# Mutational analysis of a minibinder against a MarR family regulator

The target was a DNA-binding MarR family transcriptional regulator from Actinomycetes.

Target sequence: MVDNIDNPVDDQVPGWHLALLLLAGFRDLVDETHRDLAQRGHAGSRPAHGFALQAIGSGSTNAELAAALGVSKQAAAKTIASLEREGYVERTADSGDARRVLVQPTARGAEFLRLSAAAFEQATARWRARIGDDGVHNLGIALRELDLPTTRFDLAAWSG

Starting sequence of the 73-residue minibinder: SNPLLFVYTEASKMLIDQGKSYAKYAGNESEDNREFLRSINSLESKLKKYVAEGDTDAVRKVFNDLWHLIFTQ

Backbone model:
Amino acid sequence: MVDNIDNPVDDQVPGWHLALLLLAGFRDLVDETHRDLAQRGHAGSRPAHGFALQAIGSGSTNAELAAALGVSKQAAAKTIASLEREGYVERTADSGDARRVLVQPTARGAEFLRLSAAAFEQATARWRARIGDDGVHNLGIALRELDLPTTRFDLAAWSG
Amino acid sequence: SNPLLFVYTEASKMLIDQGKSYAKYAGNESEDNREFLRSINSLESKLKKYVAEGDTDAVRKVFNDLWHLIFTQ
């Protein structure tokens, strides 16, 4: 029975509310990043573009990207096409196998990743201004100690 | 008092707001953005229906679809 959604029992945040607070924190950082990117010539982008571009790294096949994102090859191909239309990637032949097509970031894609990393730092700085350097540090340490699976985020798409 | 229904409902509302904000910044000039916004609106309609029905599994699926649309597609 959930009768006190906004009134934690005994000075504690209820477990279900903590889940929503973590999602709100995630949203706040990603939205700030996206707002900044939109102001810098990347208004057509979405967070999925950033994750995919980070997963591509210096070069990736469709199959490798699909595996990294945990999606079908067809879904990865649609994402690659969208990245191409935004000018973030280009296709090249693999030097070791001409039948193997590599997707690689363009200069515009590299700029997007650099600006994205900087924007995440700015969003985190807003948190430091509100809850202090120790507040942000302790939050990061506590989350890291949970040792949660972060397969998609292990590619460090949003951290500098 | 179904905490899972509540959590997935509120989380889905947050993702819908987030997606609409991204579509607003992109404008209506690209077919990619129009398709994205249509998908968000469709999922919002499904959310409202499934919340009214109290169907927790369907709401959870809406949340997962929103997540993939915004962050993995």

All structures and binding outcomes described here were predicted by computation, and none was measured.

## Trial 1. Pro3 to Val

Mutating Pro3 to Val in the binder's first helix left predicted affinity about the same. Proline had made no lasting contact with the target, whereas valine reached target Trp16, and binder Tyr25 gained a hydrogen bond to target Arg35. These additions brought no evident benefit, so the starting design remained the template, the best design so far, on which the next trial was built.

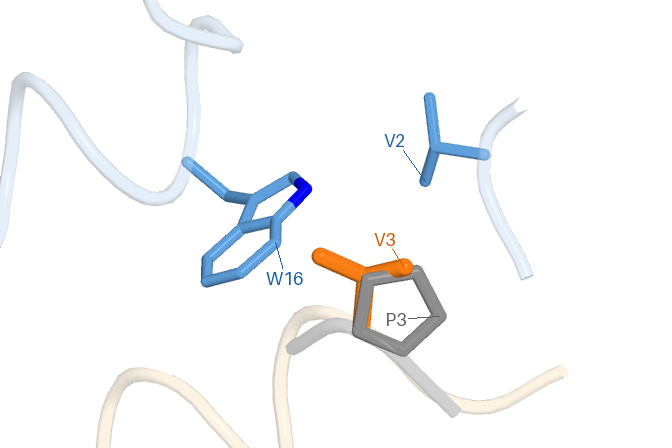
Binder Pro3 to Val near target Val2 and Trp16, with the old side chain in gray, the new one in orange and target residues in blue. The close-ups each come from a single predicted structure, whose polar contacts are dashed; the discussion ignores those that don't recur across predictions.

## Trial 2. Ser1 to Asn

Changing Ser1 to Asn made no appreciable difference to predicted binding. Neither polar residue engaged the target consistently from the binder's amino terminus, which probably explained the indifference. Serine was retained.

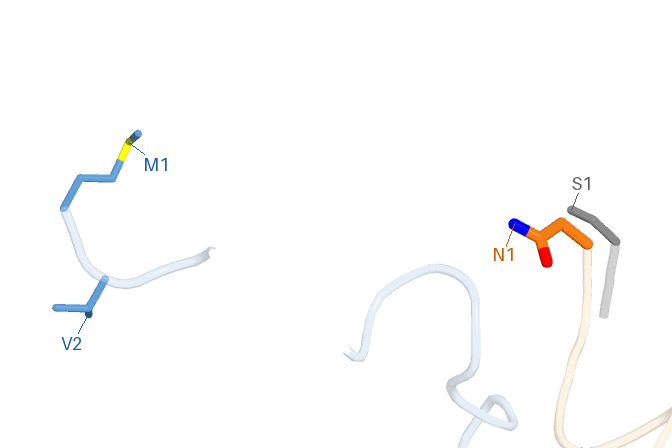
Binder Ser1 to Asn, shown with target Met1 and Val2.

## Trial 3. Tyr25 to Trp, Ala26 to Arg and Gln73 to Asn

The design combining Tyr25 to Trp, Ala26 to Arg and Gln73 to Asn was predicted to bind worse. In the template's first helix, Tyr25 lay against target His34, Arg35 and Ala38, while Ala26 grazed target Ala43 and Gly44. The binder's terminal Gln73 formed a backbone hydrogen bond with target Thr79.

The mutant could not be placed reliably on the target, leaving its contacts unknown. Two enlarged neighbours may have crowded the interface, but no single mutation could be blamed, and all were discarded.

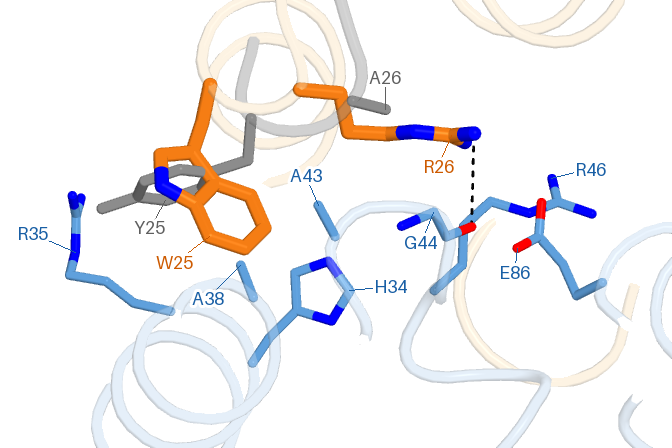
Binder Tyr25 to Trp and Ala26 to Arg, with target residues including His34, Arg35, Ala38, Ala43 and Gly44.

## Trial 4. Asp17 to Gln

Predicted affinity was essentially unchanged by Asp17 to Gln. Both side chains only brushed target Arg27 from the first helix, suggesting that the negative charge contributed little in this template. The aspartate stayed.

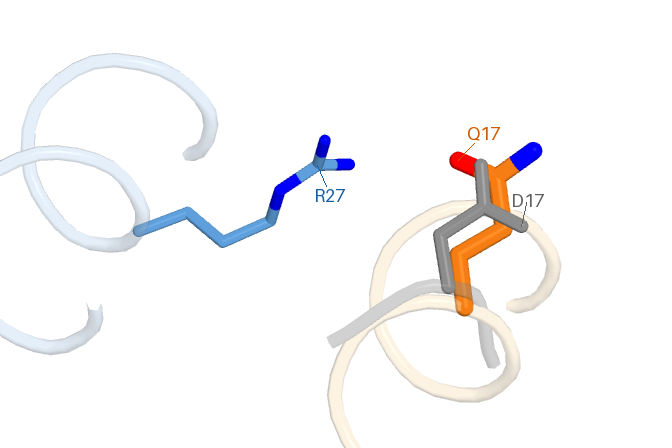
Binder Asp17 to Gln beside target Arg27.

## Trial 5. Tyr25 to Met and Thr72 to Ile

With Tyr25 to Met and Thr72 to Ile, predicted affinity was higher. Methionine preserved the contacts with target His34 and Arg35 but lost Ala38. In the third helix, threonine had only skimmed the target, whereas isoleucine rested against target Val71 and Phe153 and made a backbone hydrogen bond with Thr79. Binder Tyr22 also gained packing against target Asp31.

A larger hydrophobic residue at position 72 plausibly suited its nonpolar neighbours, although neither mutation was tested alone. Both entered the template.

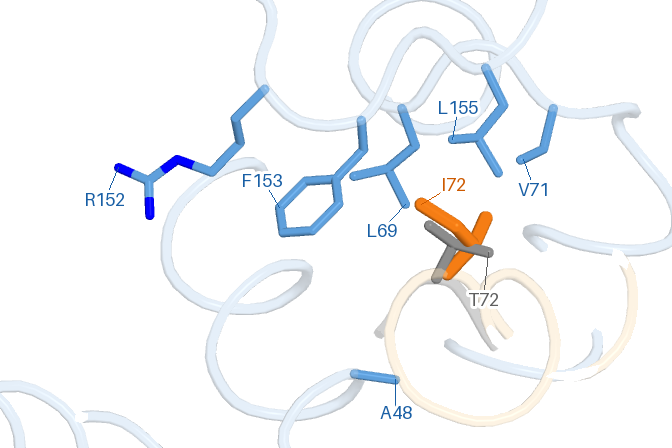
Binder Thr72 to Ile among target Ala48, Leu69, Val71, Arg152, Phe153 and Leu155.

## Trial 6. Phe6 to Ala and Phe71 to Tyr

Together, Phe6 to Ala and Phe71 to Tyr gave a design predicted to bind about as well as the template. Alanine, in the first helix, kept target Val2 but gave up Trp16. Tyrosine, in the third, still met target Phe26, Pro47 and Phe51, though no longer Phe153. Packing also lapsed between binder Tyr22 and target Asp31, and between binder Ile72 and target Val71. The surviving aromatic ring at position 71 may have preserved what mattered most. Neither mutation was adopted.

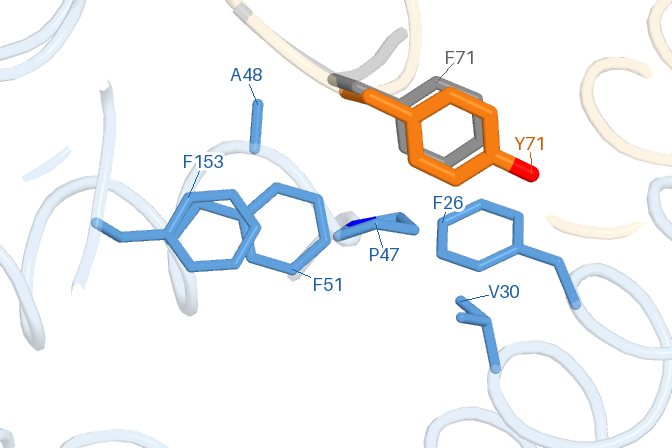
Binder Phe71 to Tyr, with target residues including Phe26, Pro47, Phe51 and Phe153.

## Trial 7. Val7 to Phe, Phe36 to Tyr and Trp67 to Leu

Val7 to Phe, Phe36 to Tyr and Trp67 to Leu, one mutation in each helix, lowered predicted affinity. Binder position 7 shifted from target Trp16 to Ala19 and Leu20, while position 36 stayed against target Arg46. Leucine at position 67 exchanged tryptophan's contacts with target Phe26 and Leu155 for one with Trp158. Either the added bulk at position 7 or the loss of the broad indole ring could have impaired the fit, but the effects were not separated. The template was kept.

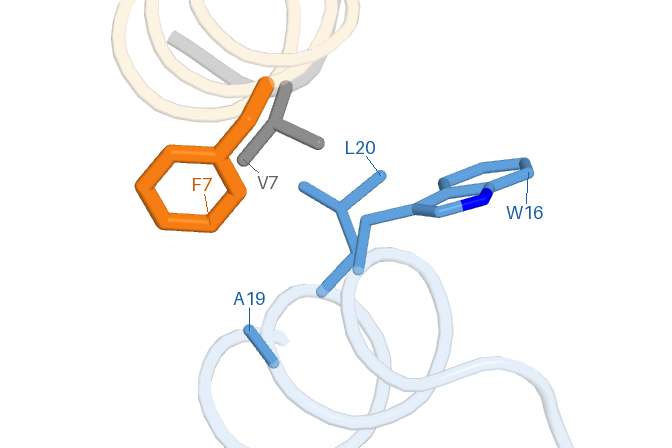
Binder Val7 to Phe near target Trp16, Ala19 and Leu20.

## Trial 8. Tyr22 to His, Glu29 to Ile and Ser30 to Met

The binder was predicted to bind worse after Tyr22 to His, Glu29 to Ile and Ser30 to Met. In the first helix, histidine retained the hydrogen bond to target Asp31 and the contacts with His34 and Pro47, but lost the packing against Asp31. The backbone hydrogen bond between binder Ile70 and target Ala48 also disappeared. Binder loop positions 29 and 30 had no stable target partner before or after. The smaller ring or the more hydrophobic loop may have altered the binder's seating, and the set was dropped.

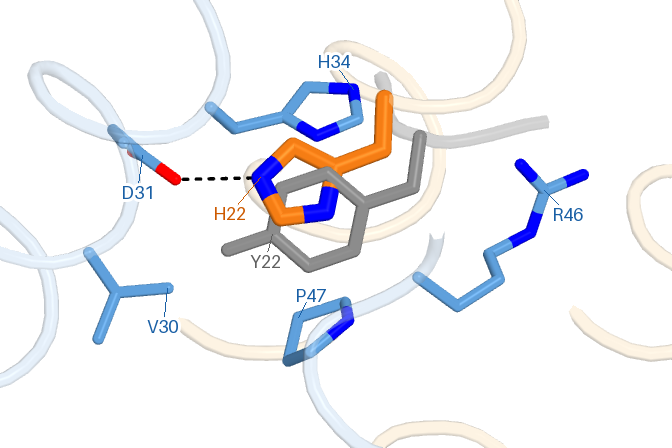
Binder Tyr22 to His among target Val30, Asp31, His34, Arg46 and Pro47.

## Trial 9. Gln18 to Met

The single mutation Gln18 to Met raised predicted affinity. From the first helix, glutamine had contacted target Arg27 and Asp31, hydrogen bonding to the latter. Methionine instead lay against target Arg27 and Val30, suggesting that the valine and the arginine's aliphatic stem were better served by a flexible nonpolar partner.

Binder Asp17 gained a salt bridge with target Arg27, and binder Met25 reached target Ala38. Meanwhile, binder Met14, Tyr22 and Ile72 lost packing with target Arg27, Asp31 and Val71, respectively. Met18 was carried forward.

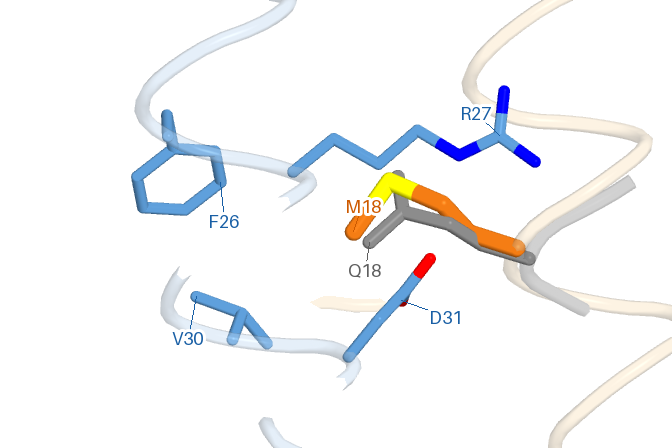
Binder Gln18 to Met, shown with target Phe26, Arg27, Val30 and Asp31.

## Trial 10. Val7 to Trp and Phe36 to Trp

Predicted affinity was lower with Val7 to Trp and Phe36 to Trp. Like phenylalanine before it, tryptophan at position 7 met target Ala19 and Leu20 and left Trp16, while position 36 remained against target Arg46. The recurring shift suggested that large rings fitted position 7 poorly, although both trials also altered position 36. Neither mutation was kept.

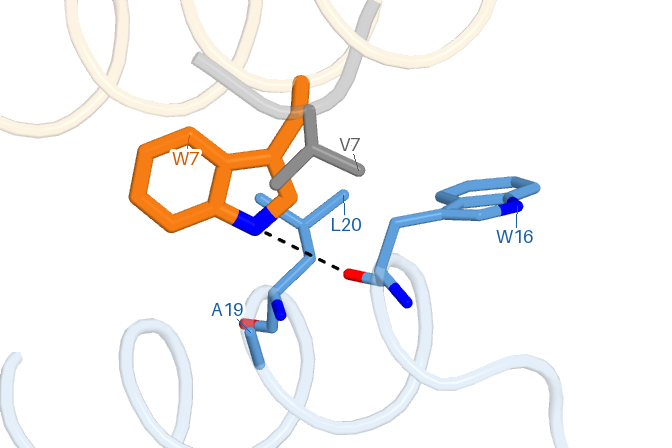
Binder Val7 to Trp near target Trp16, Ala19 and Leu20.

## Trial 11. Ala11 to Leu

Mutating Ala11 to Leu produced a design predicted to bind worse. Alanine, in the first helix, had only light contact with target Leu20 and Leu23, and leucine engaged both fully. However, binder Met25 lost target Ala38, and binder Ile70 lost target Pro47. The larger side chain may have acted as a wedge where alanine allowed a close approach. The template kept Ala11.

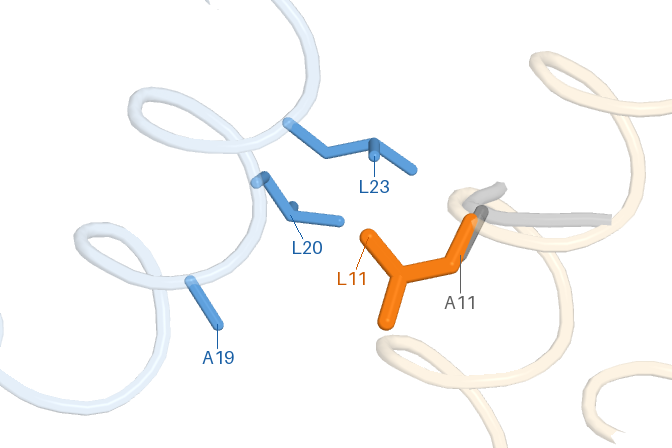
Binder Ala11 to Leu opposite target Ala19, Leu20 and Leu23.

## Trial 12. Pro3 to Ile, Leu37 to Tyr and His68 to Glu

A design carrying Pro3 to Ile, Leu37 to Tyr and His68 to Glu was predicted to bind better. Isoleucine added a contact with target Trp16. Position 37, in the second helix, had no persistent target partner with either residue, and position 68, in the third, lost a marginal contact with target Val71. Binder Met25 parted from target Ala38.

These contacts did not clearly explain the gain, since valine at position 3 had also reached target Trp16 without benefit. All three mutations joined the template.

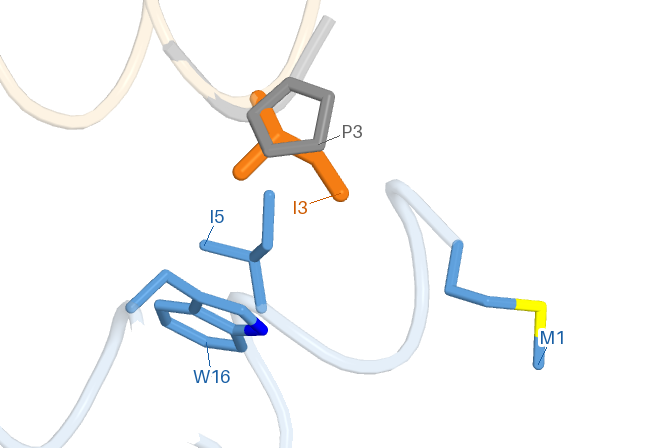
Binder Pro3 to Ile, shown with target Met1, Ile5 and Trp16.

## Trial 13. Asp32 to Ile, Phe36 to Val and Phe63 to Asn

After Asp32 to Ile, Phe36 to Val and Phe63 to Asn, predicted affinity was far lower. In the second helix, isoleucine still touched target Arg85 but could not reproduce aspartate's salt bridge, and valine scarcely reached target Arg46, where phenylalanine had rested. In the third, asparagine lost a faint contact with target Leu23.

Binder Met18, Tyr22 and Trp67 gained hydrophobic contacts, while binder Ile70 lost target Pro47. Depriving the target arginines of their acidic and aromatic partners was a plausible cause, though polar Asn63 might also have disturbed the binder's own packing. The set was rejected.

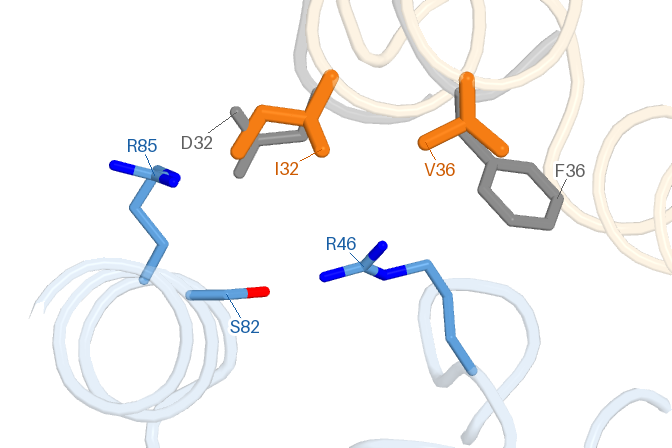
Binder Asp32 to Ile and Phe36 to Val, with target Arg46, Ser82 and Arg85.

## Trial 14. Ala11 to Val and Ile70 to Met

Pairing Ala11 to Val with Ile70 to Met lowered predicted affinity. Valine pressed against target Leu23, while binder Val7 lost a contact it had in this template with target Leu20. Methionine, in the third helix, maintained the backbone hydrogen bond to target Ala48 but not the packing with Pro47. Crowding at position 11 and a poorer shape match at position 70 were both possible, and the template stood.

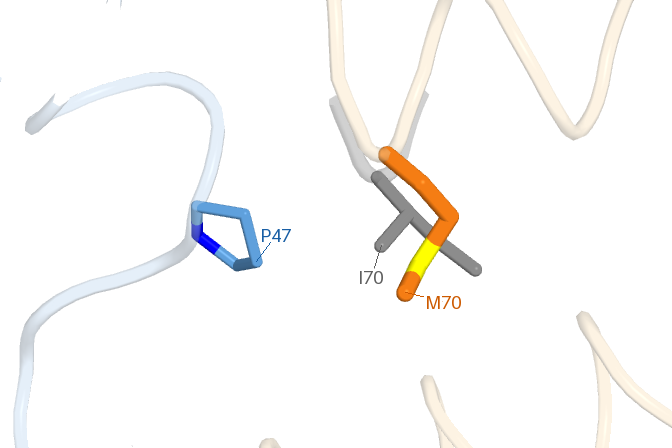
Binder Ile70 to Met beside target Pro47.

## Trial 15. Leu15 to Val

Leu15 to Val had little effect on predicted binding. The shorter side chain no longer reached target Leu23 from the first helix, and binder Ile70 lost target Pro47. New contacts of binder Trp67 with target Leu23, and of binder Met18 with target Phe26, may have compensated. Leucine was retained.

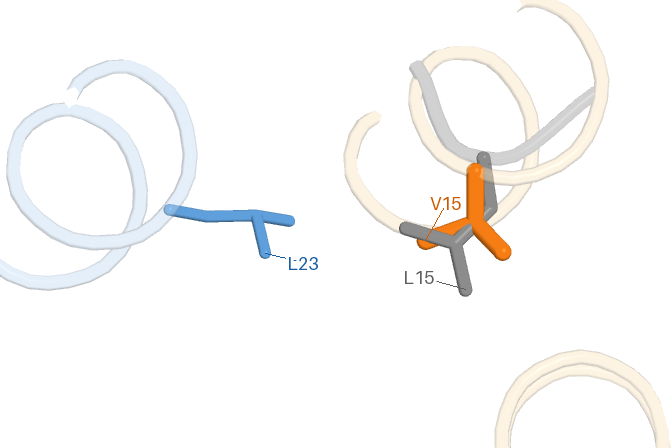
Binder Leu15 to Val near target Leu23.

## Trial 16. Phe6 to His, Ala26 to Gly and Ile70 to Val

With Phe6 to His, Ala26 to Gly and Ile70 to Val, the design was predicted to bind worse. Histidine kept the contact with target Trp16, and glycine, like alanine, grazed target Ala43 and Gly44. Valine made only glancing contact with target Pro47 and Ala48 and lacked the backbone hydrogen bond.

Binder Phe63 and Trp67 gained aromatic partners near the target's carboxyl terminus, while binder Val7 lost target Leu20. Looser anchoring at position 70 was a plausible but untested explanation, and none of the mutations was adopted.

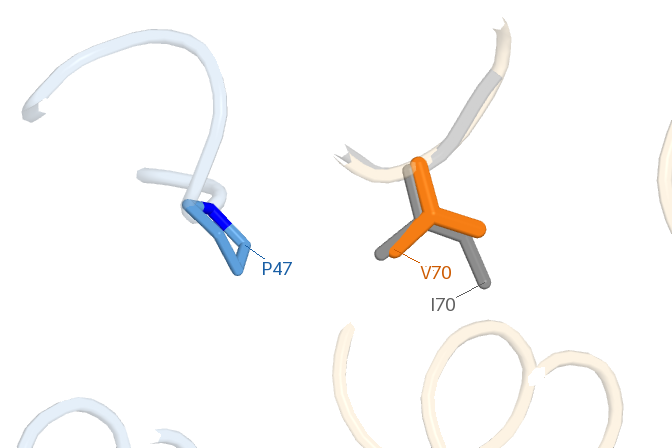
Binder Ile70 to Val beside target Pro47.

## Trial 17. Met18 to Gln

Reverting Met18 to Gln gave lower predicted affinity. Glutamine recovered its hydrogen bond to target Asp31 at the expense of the Val30 contact, and binder Tyr22 again lay against target Asp31. This mirrored trial 9 in a later template, supporting the inference that nonpolar packing was worth more here than a hydrogen bond formed in competition with water. Methionine stayed.

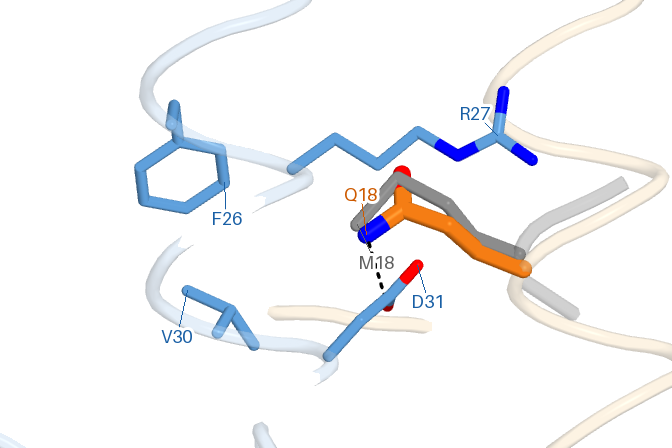
Binder Met18 to Gln, shown with target Phe26, Arg27, Val30 and Asp31.

## Trial 18. Glu10 to Leu and Phe36 to Tyr

Glu10 to Leu and Phe36 to Tyr yielded a design predicted to bind worse. Position 10, in the first helix, still contacted target Leu20, position 36 still met target Arg46, and binder Tyr22 gained packing with target Asp31. The contacts offered no explanation for the decline, and the template was left unchanged.

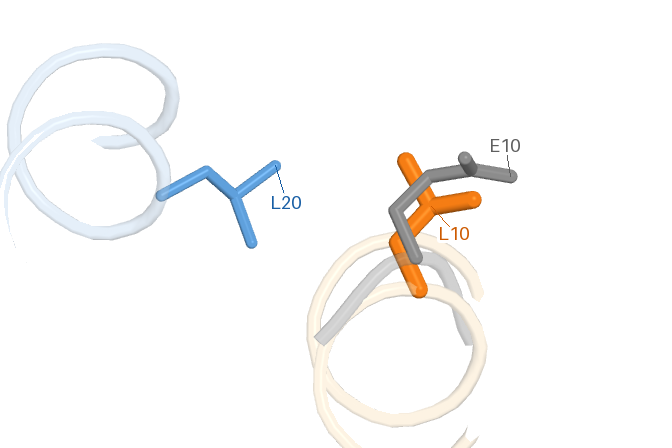
Binder Glu10 to Leu beside target Leu20.

## The final design and the target's preferences

The best design was the template established in trial 12, which was predicted to bind far better than the starting design and had a confidently modelled interface. It carried Pro3 to Ile, Gln18 to Met, Tyr25 to Met, Leu37 to Tyr, His68 to Glu and Thr72 to Ile.

Final sequence: SNILLFVYTEASKMLIDMGKSYAKMAGNESEDNREFYRSINSLESKLKKYVAEGDTDAVRKVFNDLWELIFIQ

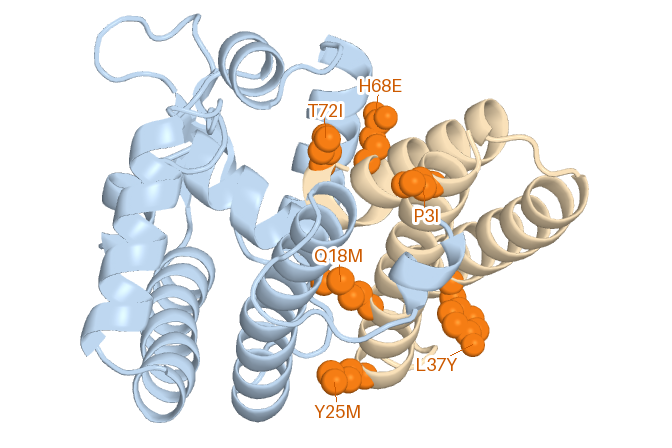
The final complex, with the target in pale blue, the binder in pale orange and side chains that differ from the start as orange spheres.

The predictions favored a largely hydrophobic face on the binder's first helix. Binder Ile3, Phe6 and Val7 gathered around target Trp16, and binder Met14 and Leu15 covered target Leu23, although positions 6 and 15 tolerated smaller residues. The best-supported preference was for methionine over glutamine at position 18, against target Arg27 and Val30. Polar interactions flanked it, from binder Asp17 to target Arg27 and from binder Tyr22 to target Asp31, while binder Met25 lay along target His34 and Arg35.

On the second helix, the favored designs offered an acid at position 32 to target Arg85 and phenylalanine at position 36 to target Arg46. On the third, aromatic residues at positions 67 and 71 together covered target Phe26, Pro47 and Phe51. Binder Ile70 combined packing against target Pro47 with a backbone hydrogen bond to Ala48, and binder Ile72 ended against target Arg152.

The predictions disfavored enlarging binder Ala11 to leucine. With less certainty, because these mutations came in groups, they also argued against large rings at position 7, replacing binder Tyr22, Phe36, Trp67 or Ile70, and removing the charge at position 32.